# A nanobody against a tail fiber assembly protein

The surface this nanobody covered on its target, a tail fiber assembly protein, was a patchwork of short strands, a stretch of helix and several loops. It offered aromatic rings, exposed backbone and a few charged side chains. Every structure and binding outcome below came from computation, and none was measured.

Target sequence: MIYFSATTGGFYPQEWKEEYLATGSWPDDALLLTKKEQTKYWKHVPATGKMLGVMKGRPVWLDIPPLPAPHGDTLAALARRHRDAFIKTTDSITVIDYSIDDSPLTDTQRAELTATRAAYRAWPTVENWPRVELPELPQWLLIEAVNQGYIVPDWPPVV

Starting nanobody: QVQLVESGGGSVQAGGSLRLSCAASGTTLSNFNMGWFRQAPGKEREGVAALYTRIGTTYYADSVKGRFTVSLDNAKNTVYLQMNSLKPEDTALYYCAAMFANTPGPLRPERYDYWGQGTQVTVSA

Folding the sequences together gives this model.
């Protein structure tokens, strides 16, 4: 037998009721959980993205409000990690004899690689940084970076 | 599965301060009532502090009142124990614990459902 209090948002097992009464800690609004409510809420860890809440005096699973987006130095640090990951992963593509299917990079591809890396290095200077998208990659460079272990980040964080 | 992981333990001289952290995976800590416990060598585990997260009520053992503060940071999903004016007798393995119920005995370890593995705090004279 498990009771619930809307004012405390907490559960109160009947087996401890004498202790609650002796300490004056039994809530005035205690309601006995139904069998379905006890099976659904008592001693159950909320599903991902859910939290225990109260609706019309009874327990309910609610959606967790979005966490505040990281701000200031923390967000800037995460953004720099994403920039650095691209630069480090593409370092191997900059070697002079890098080849795709036994063919060296074309002059156009080498210019695009250089320009893209320069854009990534300058990314912290763009307007509204760090809450802006990473610079775009040419398709061939995206494929080669992923082949070298680059993981495309999900950036910027949703507000 | 709920997992609780303590951190922030270490060695400090008497009179110093430490802040312990308890992070959870698999849940949001505001769904639980939280407690801090400690166990010194050769002694039973004892309650140090508790927080009823939804109503903000705190409880402290007499030996730590005025020196220790328990708190929750919902944004970081982390419970803290701020320990000030540390004494050699505060030396122990410190545990974070979580419970579903609003128990009449928030410092009783048998009332808690989930436990961390502990973090060592050592206070030298």
């Amino acid at each position: 037998m498990i009771y619930f209090s809307a004012t405390t948002g907490g559960f109160y097992p009947q087996e401890w009721k004498e202790e609650y009464l002796a300490t004056g800690s039994w809530p005035d609004d205690a309601l006995l959980l139904t069998k379905k409510e006890q099976t659904k809420y008592w001693k159950h860890v909320p599903a991902t993205g859910k939290m225990l809440g109260v609706m019309k005096g009874r327990p309910v699973w609610l959606d967790i409000p979005p966490l505040p987006a990281p701000h200031g130095d923390t967000l800037a640090a995460l953004a720099r990690r994403h920039r650095d990951a691209f630069i480090k992963t593409t370092d191997s593509i900059t070697v002079i004899d890098y080849s795709i299917d036994d063919s060296p990079l074309t002059d156009t591809q080498r210019a695009e690689l250089t320009a893209t890396r320069a854009a990534y290095r300058a990314w912290p200077t763009v307007e509204n940084w760090p809450r802006v998208e990473l610079p775009e990659l040419p398709q061939w460079l995206l494929i080669e970076a992923v082949n070298q272990g680059y993981i495309v980040p999900d950036w910027p964080p949703v507000v | 599965q709920v997992q609780l992981v303590e951190s922030g333990g270490g060695s400090v001289q008497a009179g110093g301060s430490l802040r312990l952290s308890c992070a959870a995976s698999g849940t949001t800590l505001s769904n639980f009532n939280m407690g801090w416990f400690r166990q010194a060598p050769g002694k039973e585990r004892e309650g140090v502090a508790a927080l009823y997260t939804r109503i903000g009520t705190t409880y402290y053992a007499d030996s730590v009142k005025g020196r220790f503060t328990v708190s929750l940071d919902n944004a970081k999903n982390t419970v803290y124990l701020q320990m000030n004016s540390l004494k050699p007798e505060d030396t122990a393995l410190y545990y974070c614990a979580a419970m579903f119920a609003n128990t009449p005995g928030p410092l009783r370890p048998e009332r808690y459902d989930y436990w961390g593995q502990g973090t060592q705090v050592t206070v030298s004279a």

Residues are numbered sequentially along each chain, not by an antibody scheme. The nanobody's third binding loop, CDR3, lay across target residues F11 to P13, W16, E19, Y20 and W42 to H44, while CDR1 and CDR2 met the strands carrying G9 and L52. Each mutant was built from and compared with the baseline, meaning the best design so far.

## The CDR1 and CDR2 flank and the salt bridges

The first mutant was T27D/I55R/R108L. T27 in CDR1 had grazed the target's V45 and P46, I55 in CDR2 had rested on its T8, and R108 in CDR3 had formed a salt bridge with its E19. Modelled against the target, this mutant showed a large loss in predicted affinity. No reliable pose emerged. Losing the salt bridge or adding the new charges could each have been responsible.

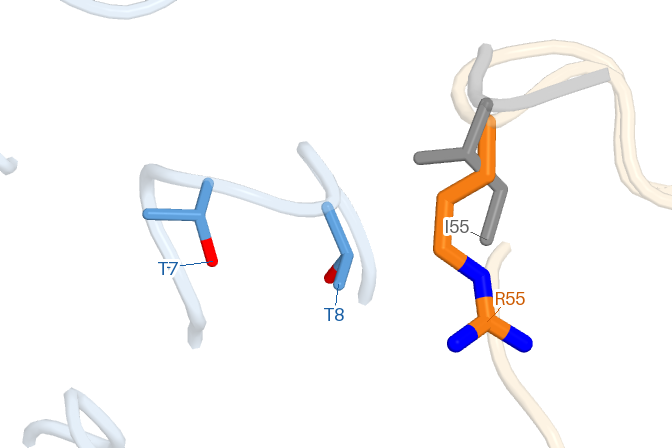
I55R near target T7 and T8, with the old side chain gray, the new one orange and target residues blue. Here and below, any dashes link polar atoms that lie close in one sampled model; some don't hold up in repeat predictions, and the text doesn't count them.

N31Q/R108K lengthened a CDR1 amide that had touched target P46 and M51 and hydrogen-bonded to the L52 backbone, and it gave target E19 a lysine partner. The pair was predicted to disfavor complex formation. Both new residues kept their predecessors' contacts, which left the decline unexplained.

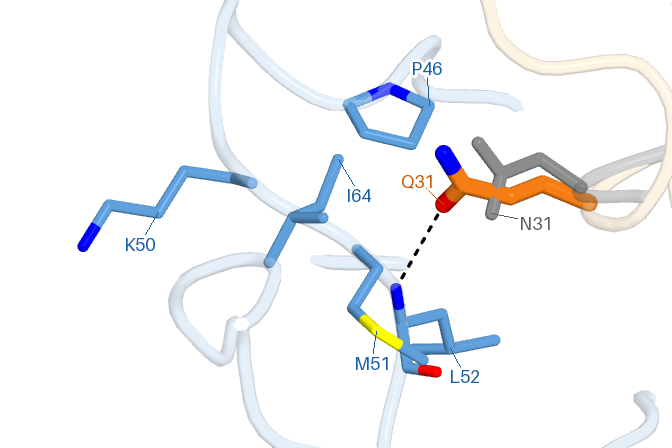
N31Q among target P46, K50, M51, L52 and I64.

I55Y put an aromatic ring where isoleucine had leaned on the target's T8. The computed interaction suffered badly, and the nanobody could no longer be placed with confidence. Tyrosine is longer and more rigid than isoleucine, so it may have crowded this target loop.

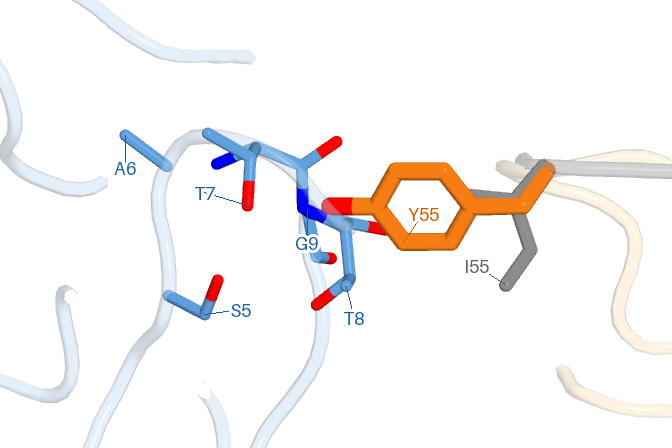
I55Y beside target residues S5 to G9.

In R54S/D113P, the CDR2 arginine had lain against target G9 and L52, hydrogen-bonding to both backbones, and the CDR3 aspartate had paired with target K43. Predicted affinity fell sharply, with no trustworthy pose. Serine probably lacked the reach for those bonds, while proline could not form a salt bridge and may have bent the loop.

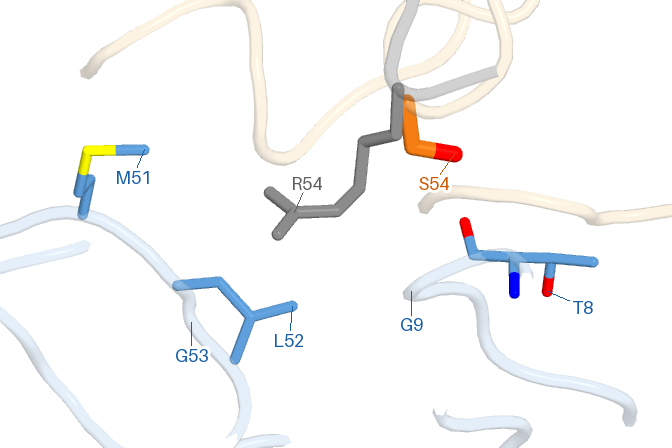
R54S with target T8, G9, M51, L52 and G53.

## Around the target's W16, E19 and L52

R108K/R111E changed both CDR3 arginines that had formed salt bridges with target E19, one of which, R111, had also covered target W16. The substitutions were predicted to strongly disfavor complex formation, and no convincing pose remained. Since K108 had kept its salt bridge in an earlier mutant, the likelier cause was E111, a negative charge facing a negative partner.

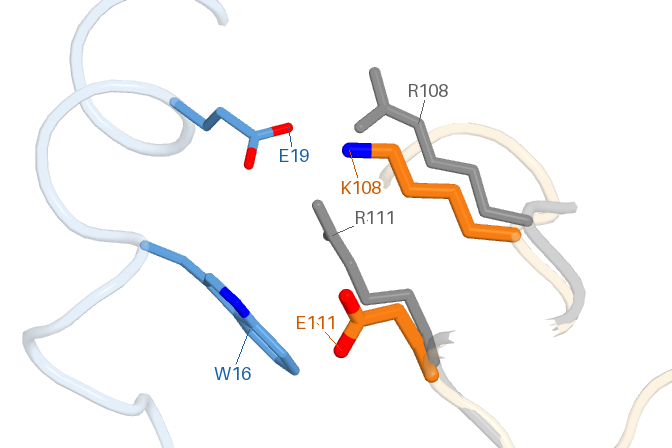
R111E and R108K opposite target W16 and E19.

R111Y offered the same target residues, W16 and E19, a neutral aromatic side chain in place of arginine. The modelled interaction benefited, and this mutant became the baseline. Y111 lay against target W16 and hydrogen-bonded to E19, while the nanobody's N102 gained a hydrogen bond to target T8. Tyrosine's ring may have suited the tryptophan, with R108 still there to balance the glutamate's charge.

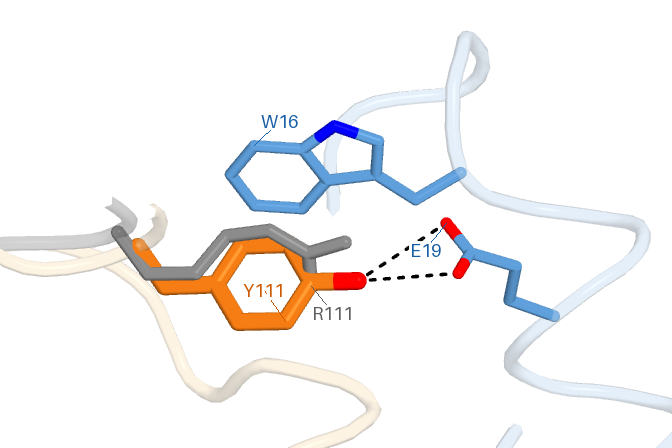
R111Y beside target W16 and E19.

R54K/Y114M altered the arginine bonded to the target's G9 and L52 backbones, along with a CDR3 tyrosine that had only brushed target V45. The result was a gain in predicted affinity, and both substitutions joined the baseline. K54 kept the packing and hydrogen bond at L52 but let go of G9, and M114 made no lasting contact. These thinner contacts did not account for the improvement.

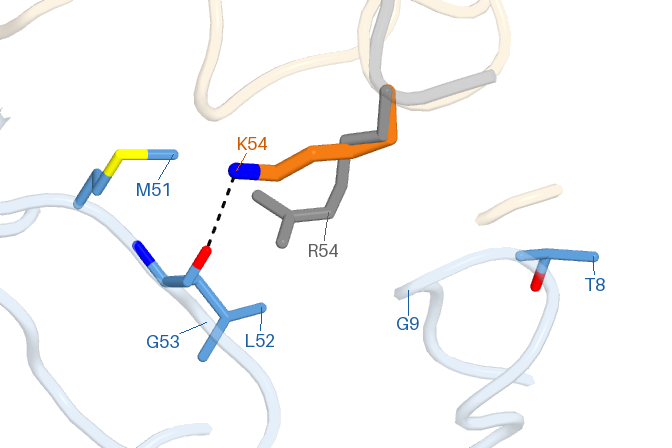
R54K with target T8, G9, M51, L52 and G53.

## CDR3 and the aromatic patch

In Y52F/T103Y/R108K, the nanobody's Y52 in CDR2 had had no steady partner, T103 in CDR3 had touched target W16, and R108 had paired with target E19. The combination was predicted to favor complex formation, and all three substitutions were carried forward.

F52 still had no steady partner, K108 kept the salt bridge, and Y103 spanned target P13 and W16. Elsewhere, the nanobody's K54, F100 and A101 picked up packing against target G9, H44 and F11 respectively, while the hydrogen bonds from N102 to target T8 and from Y111 to target E19 disappeared. The wider coverage of Y103 was a plausible source of the gain, though it was never tested alone.

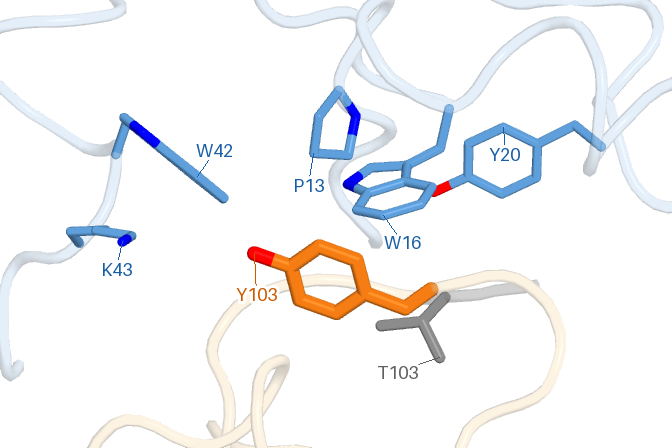
T103Y among target P13, W16, Y20, W42 and K43.

N102Y/Y111N replaced the ring on target W16 and a central CDR3 asparagine. N102 had made a backbone-to-backbone hydrogen bond with target F11, touched and hydrogen-bonded to Y12, and bonded through its own backbone to Y20. The predicted interaction suffered greatly, leaving no dependable pose. A bulky ring at 102 may have disturbed that network, but the change at 111 could also have been enough.

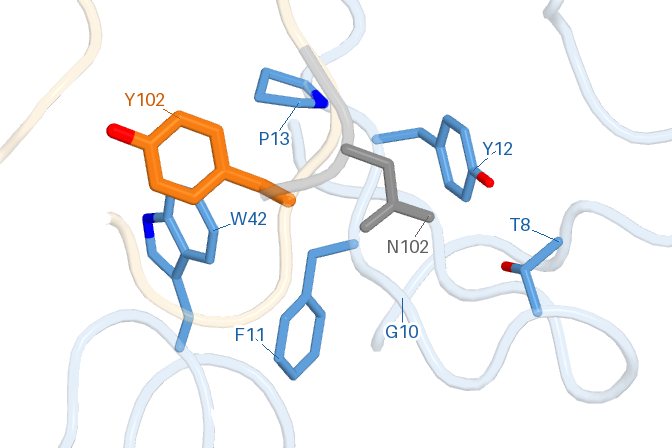
N102Y with target T8, F11, Y12, P13 and W42.

F32D/F100M/N102L changed that asparagine and two phenylalanines. F32 in CDR1 had sat on the target's V45, and F100 in CDR3 had stretched along its loop from W42 to V45. This mutant showed a large loss in computed affinity and had no well-defined pose. Aspartate was probably a poor neighbor for valine, methionine lacked a flat ring, and leucine could make no side-chain hydrogen bond.

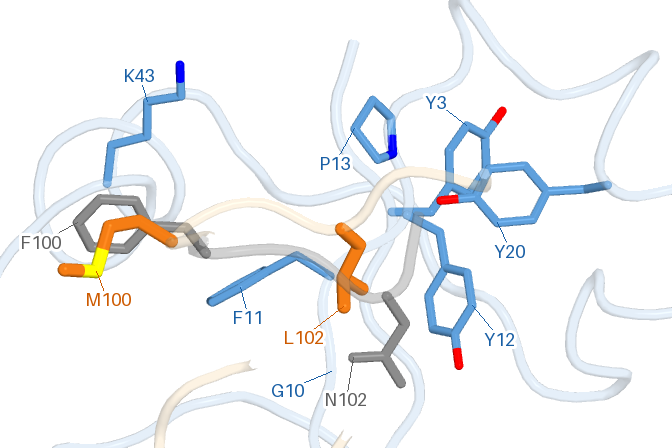
F100M and N102L near target F11, Y12, P13, Y20 and K43.

Next came T28I/P104I/K108M. T28 in CDR1 had touched target I64, P104 in CDR3 had nestled among target W16, E19 and Y20, and K108 had supplied the salt bridge to E19. The prediction was that these substitutions strongly disfavored complex formation. With no credible pose to inspect, the lost charge pair and the loss of proline's rigidity both remained possible reasons.

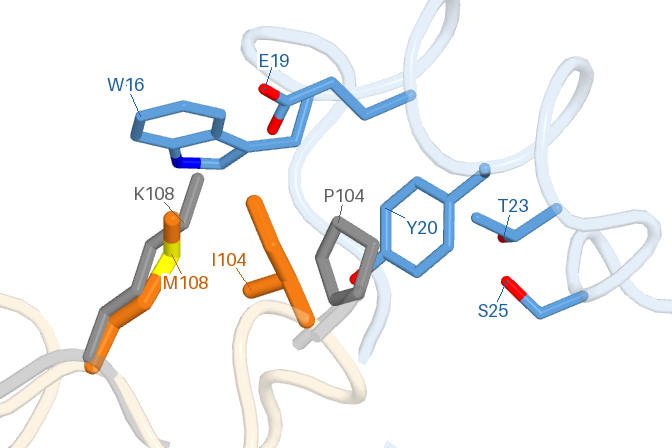
P104I and K108M with target W16, E19, Y20, T23 and S25.

F32D/A101P/Y103S changed three packing residues: F32 on the target's V45, A101 against its F11, P13 and W42, and Y103 over its P13 and W16. The modelled interaction was much poorer, and the nanobody's placement became uncertain. Removing two rings probably stripped away nonpolar contact, and proline may have strained the backbone beside the nanobody's N102.

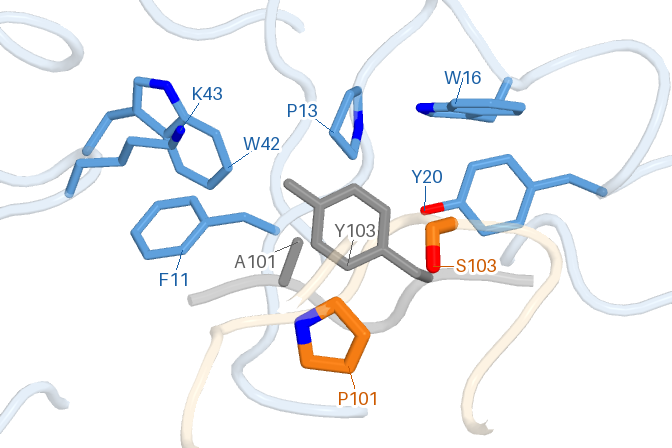
A101P and Y103S among target F11, P13, W16 and W42.

## The CDR3 base and the neighboring loops

M114Y restored the original tyrosine where methionine had made no steady target contact. Predicted affinity was essentially unchanged, so the baseline kept M114. Y114 settled against target V45, and the pose shifted. This tolerance suggested that the earlier gain from R54K/Y114M owed more to the lysine, although the surrounding sequence had changed since then.

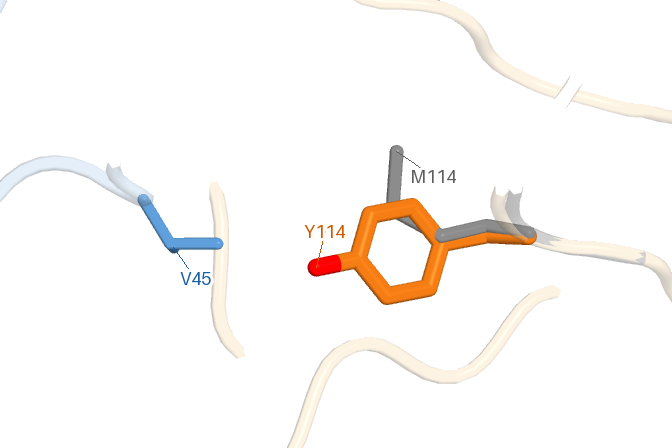
M114Y beside target V45.

T27V/N102H/Y111M altered the threonine that skimmed target V45 and P46, the asparagine bonded to target F11, Y12 and Y20, and the tyrosine on target W16. Together they were predicted to strongly disfavor complex formation, and no reliable pose was found. Histidine can form hydrogen bonds, but perhaps not with asparagine's geometry, and flexible methionine may have covered W16 less well.

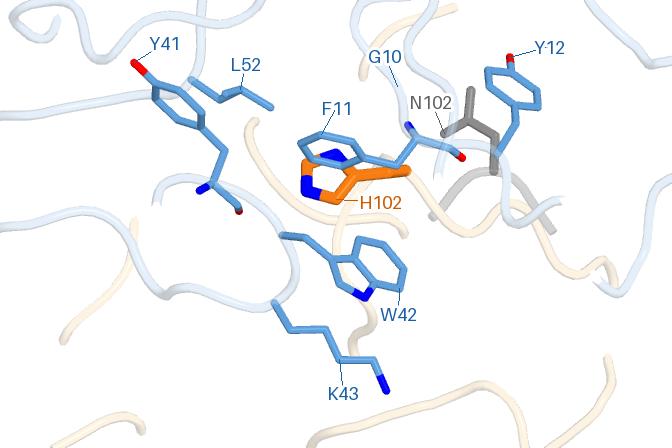
N102H with target G10, F11, Y12, Y41 and W42.

K54I/Y111W replaced the lysine that had touched target G9 and hydrogen-bonded to the L52 backbone, and enlarged the ring on target W16. The computed interaction suffered severely, with no clear docking position. Isoleucine's side chain could not donate that bond, and tryptophan may have been too large for its site. The two effects could not be separated.

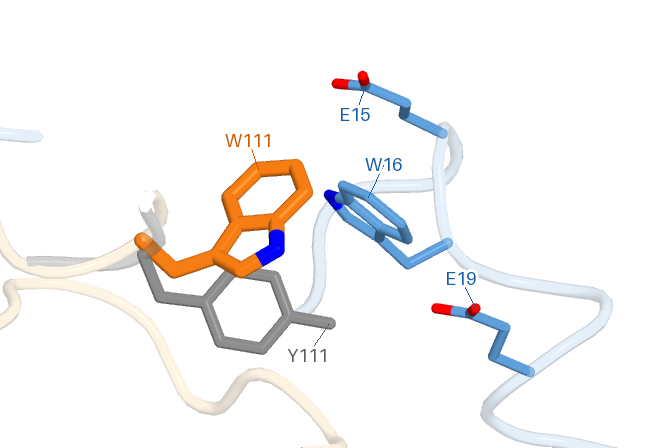
Y111W near target E15, W16 and E19.

Y111N, this time alone, put a small amide where tyrosine had lain against target W16. It produced a large loss in predicted affinity and no convincing pose. Because the baseline's Y111 no longer hydrogen-bonded to target E19, lost packing was the likely cause. It also meant that the result for N102Y/Y111N could not be pinned on position 102.

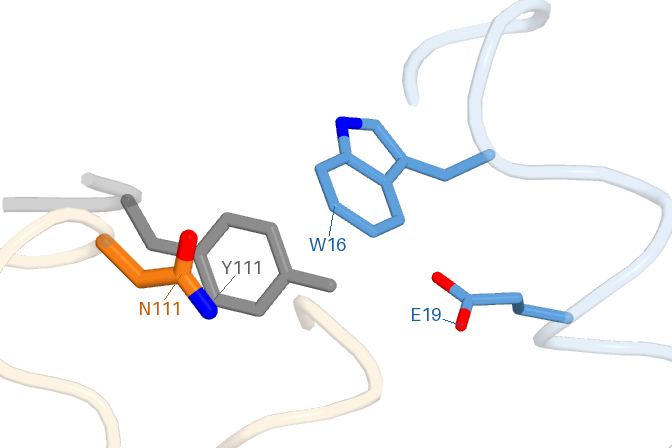
Y111N opposite target W16 and E19.

N31S/K54I/F100R involved all three binding loops. N31 and K54 had both hydrogen-bonded to the target's L52 backbone, and F100 had lined its W42 to V45 loop. Complex formation was predicted to be far less favorable, and the pose was unresolved. Both backbone bonds may have gone, and arginine would have brought positive charge close to target K43.

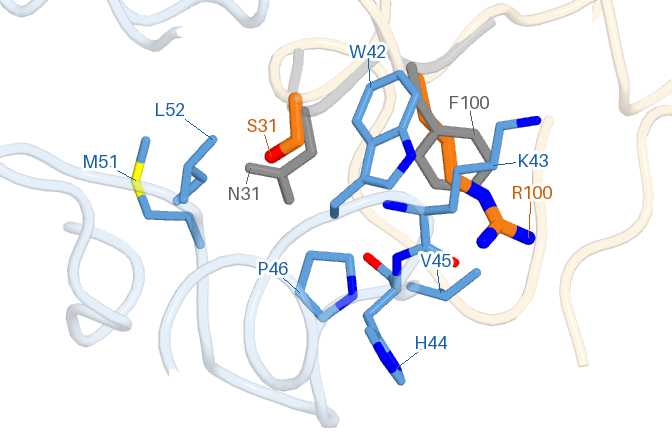
F100R and N31S with target W42 to P46, M51 and L52.

In T28I/F100Y/A101G, T28 had contacted the target's I64, F100 its W42 to V45 loop, and A101 its F11, P13 and W42. The predicted interaction suffered heavily, without a trustworthy pose. An added hydroxyl at 100 may not have fitted, and glycine removed a packing methyl group while probably loosening the loop. A contribution from T28I could not be excluded.

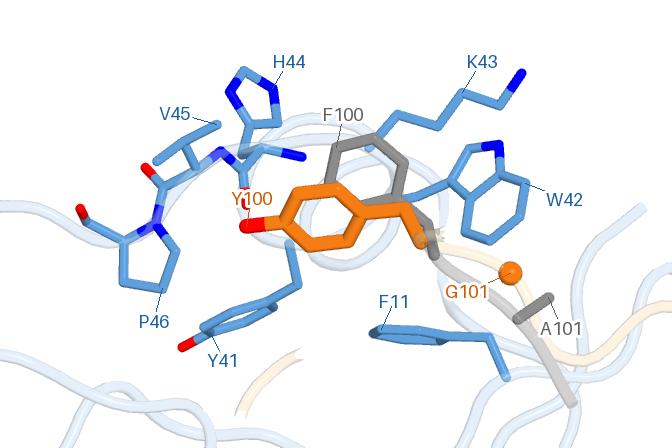
F100Y and A101G near target F11 and Y41 to P46.

## The whole interface

The best design carried Y52F/R54K/T103Y/R108K/R111Y/Y114M. Its predicted binding was far better than that of the starting nanobody, and its interface was modelled with confidence.

Final nanobody: QVQLVESGGGSVQAGGSLRLSCAASGTTLSNFNMGWFRQAPGKEREGVAALFTKIGTTYYADSVKGRFTVSLDNAKNTVYLQMNSLKPEDTALYYCAAMFANYPGPLKPEYYDMWGQGTQVTVSA

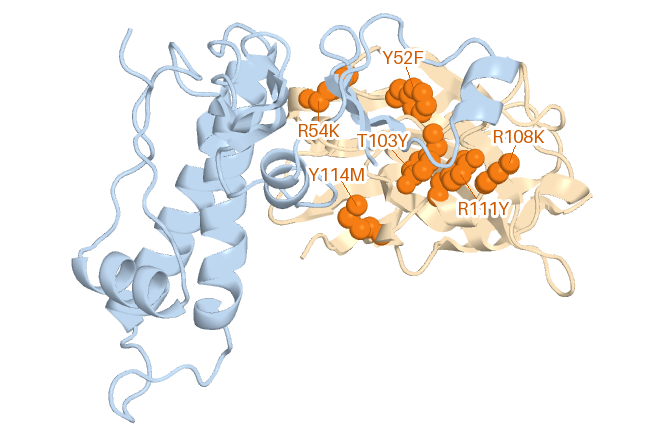
The final complex, with the target pale blue, the nanobody pale orange and side chains that differ from the start as orange spheres.

The predictions favored a binder that surrounded the target's W16 with rings: tyrosines at 103 and 111 and proline at 104. The evidence was firmest at 111, where single substitutions put tyrosine ahead of arginine and far ahead of asparagine. Nearby, the favored design kept a phenylalanine at 100 along the target's W42 to V45 loop, a small alanine at 101, and a hydrogen-bonding asparagine at 102 against target F11 and Y12. Those three were only changed in combinations, so their individual requirements remained inferences.

Around that center, the predictions favored hydrogen-bonding side chains at 31 and 54 for the target's L52 backbone, isoleucine at 55 on its T8, and phenylalanine at 32 on its V45. A positive charge at 108 met target E19, and a negative one at 113 met target K43. Position 114 accepted either methionine or tyrosine.

The clearest things to avoid were tyrosine's bulk at 55 and a small polar residue at 111. The combined mutants also argued, less directly, against removing the remaining salt bridges, facing target E19 or K43 with a like charge, and adding proline or glycine to the contacting part of CDR3.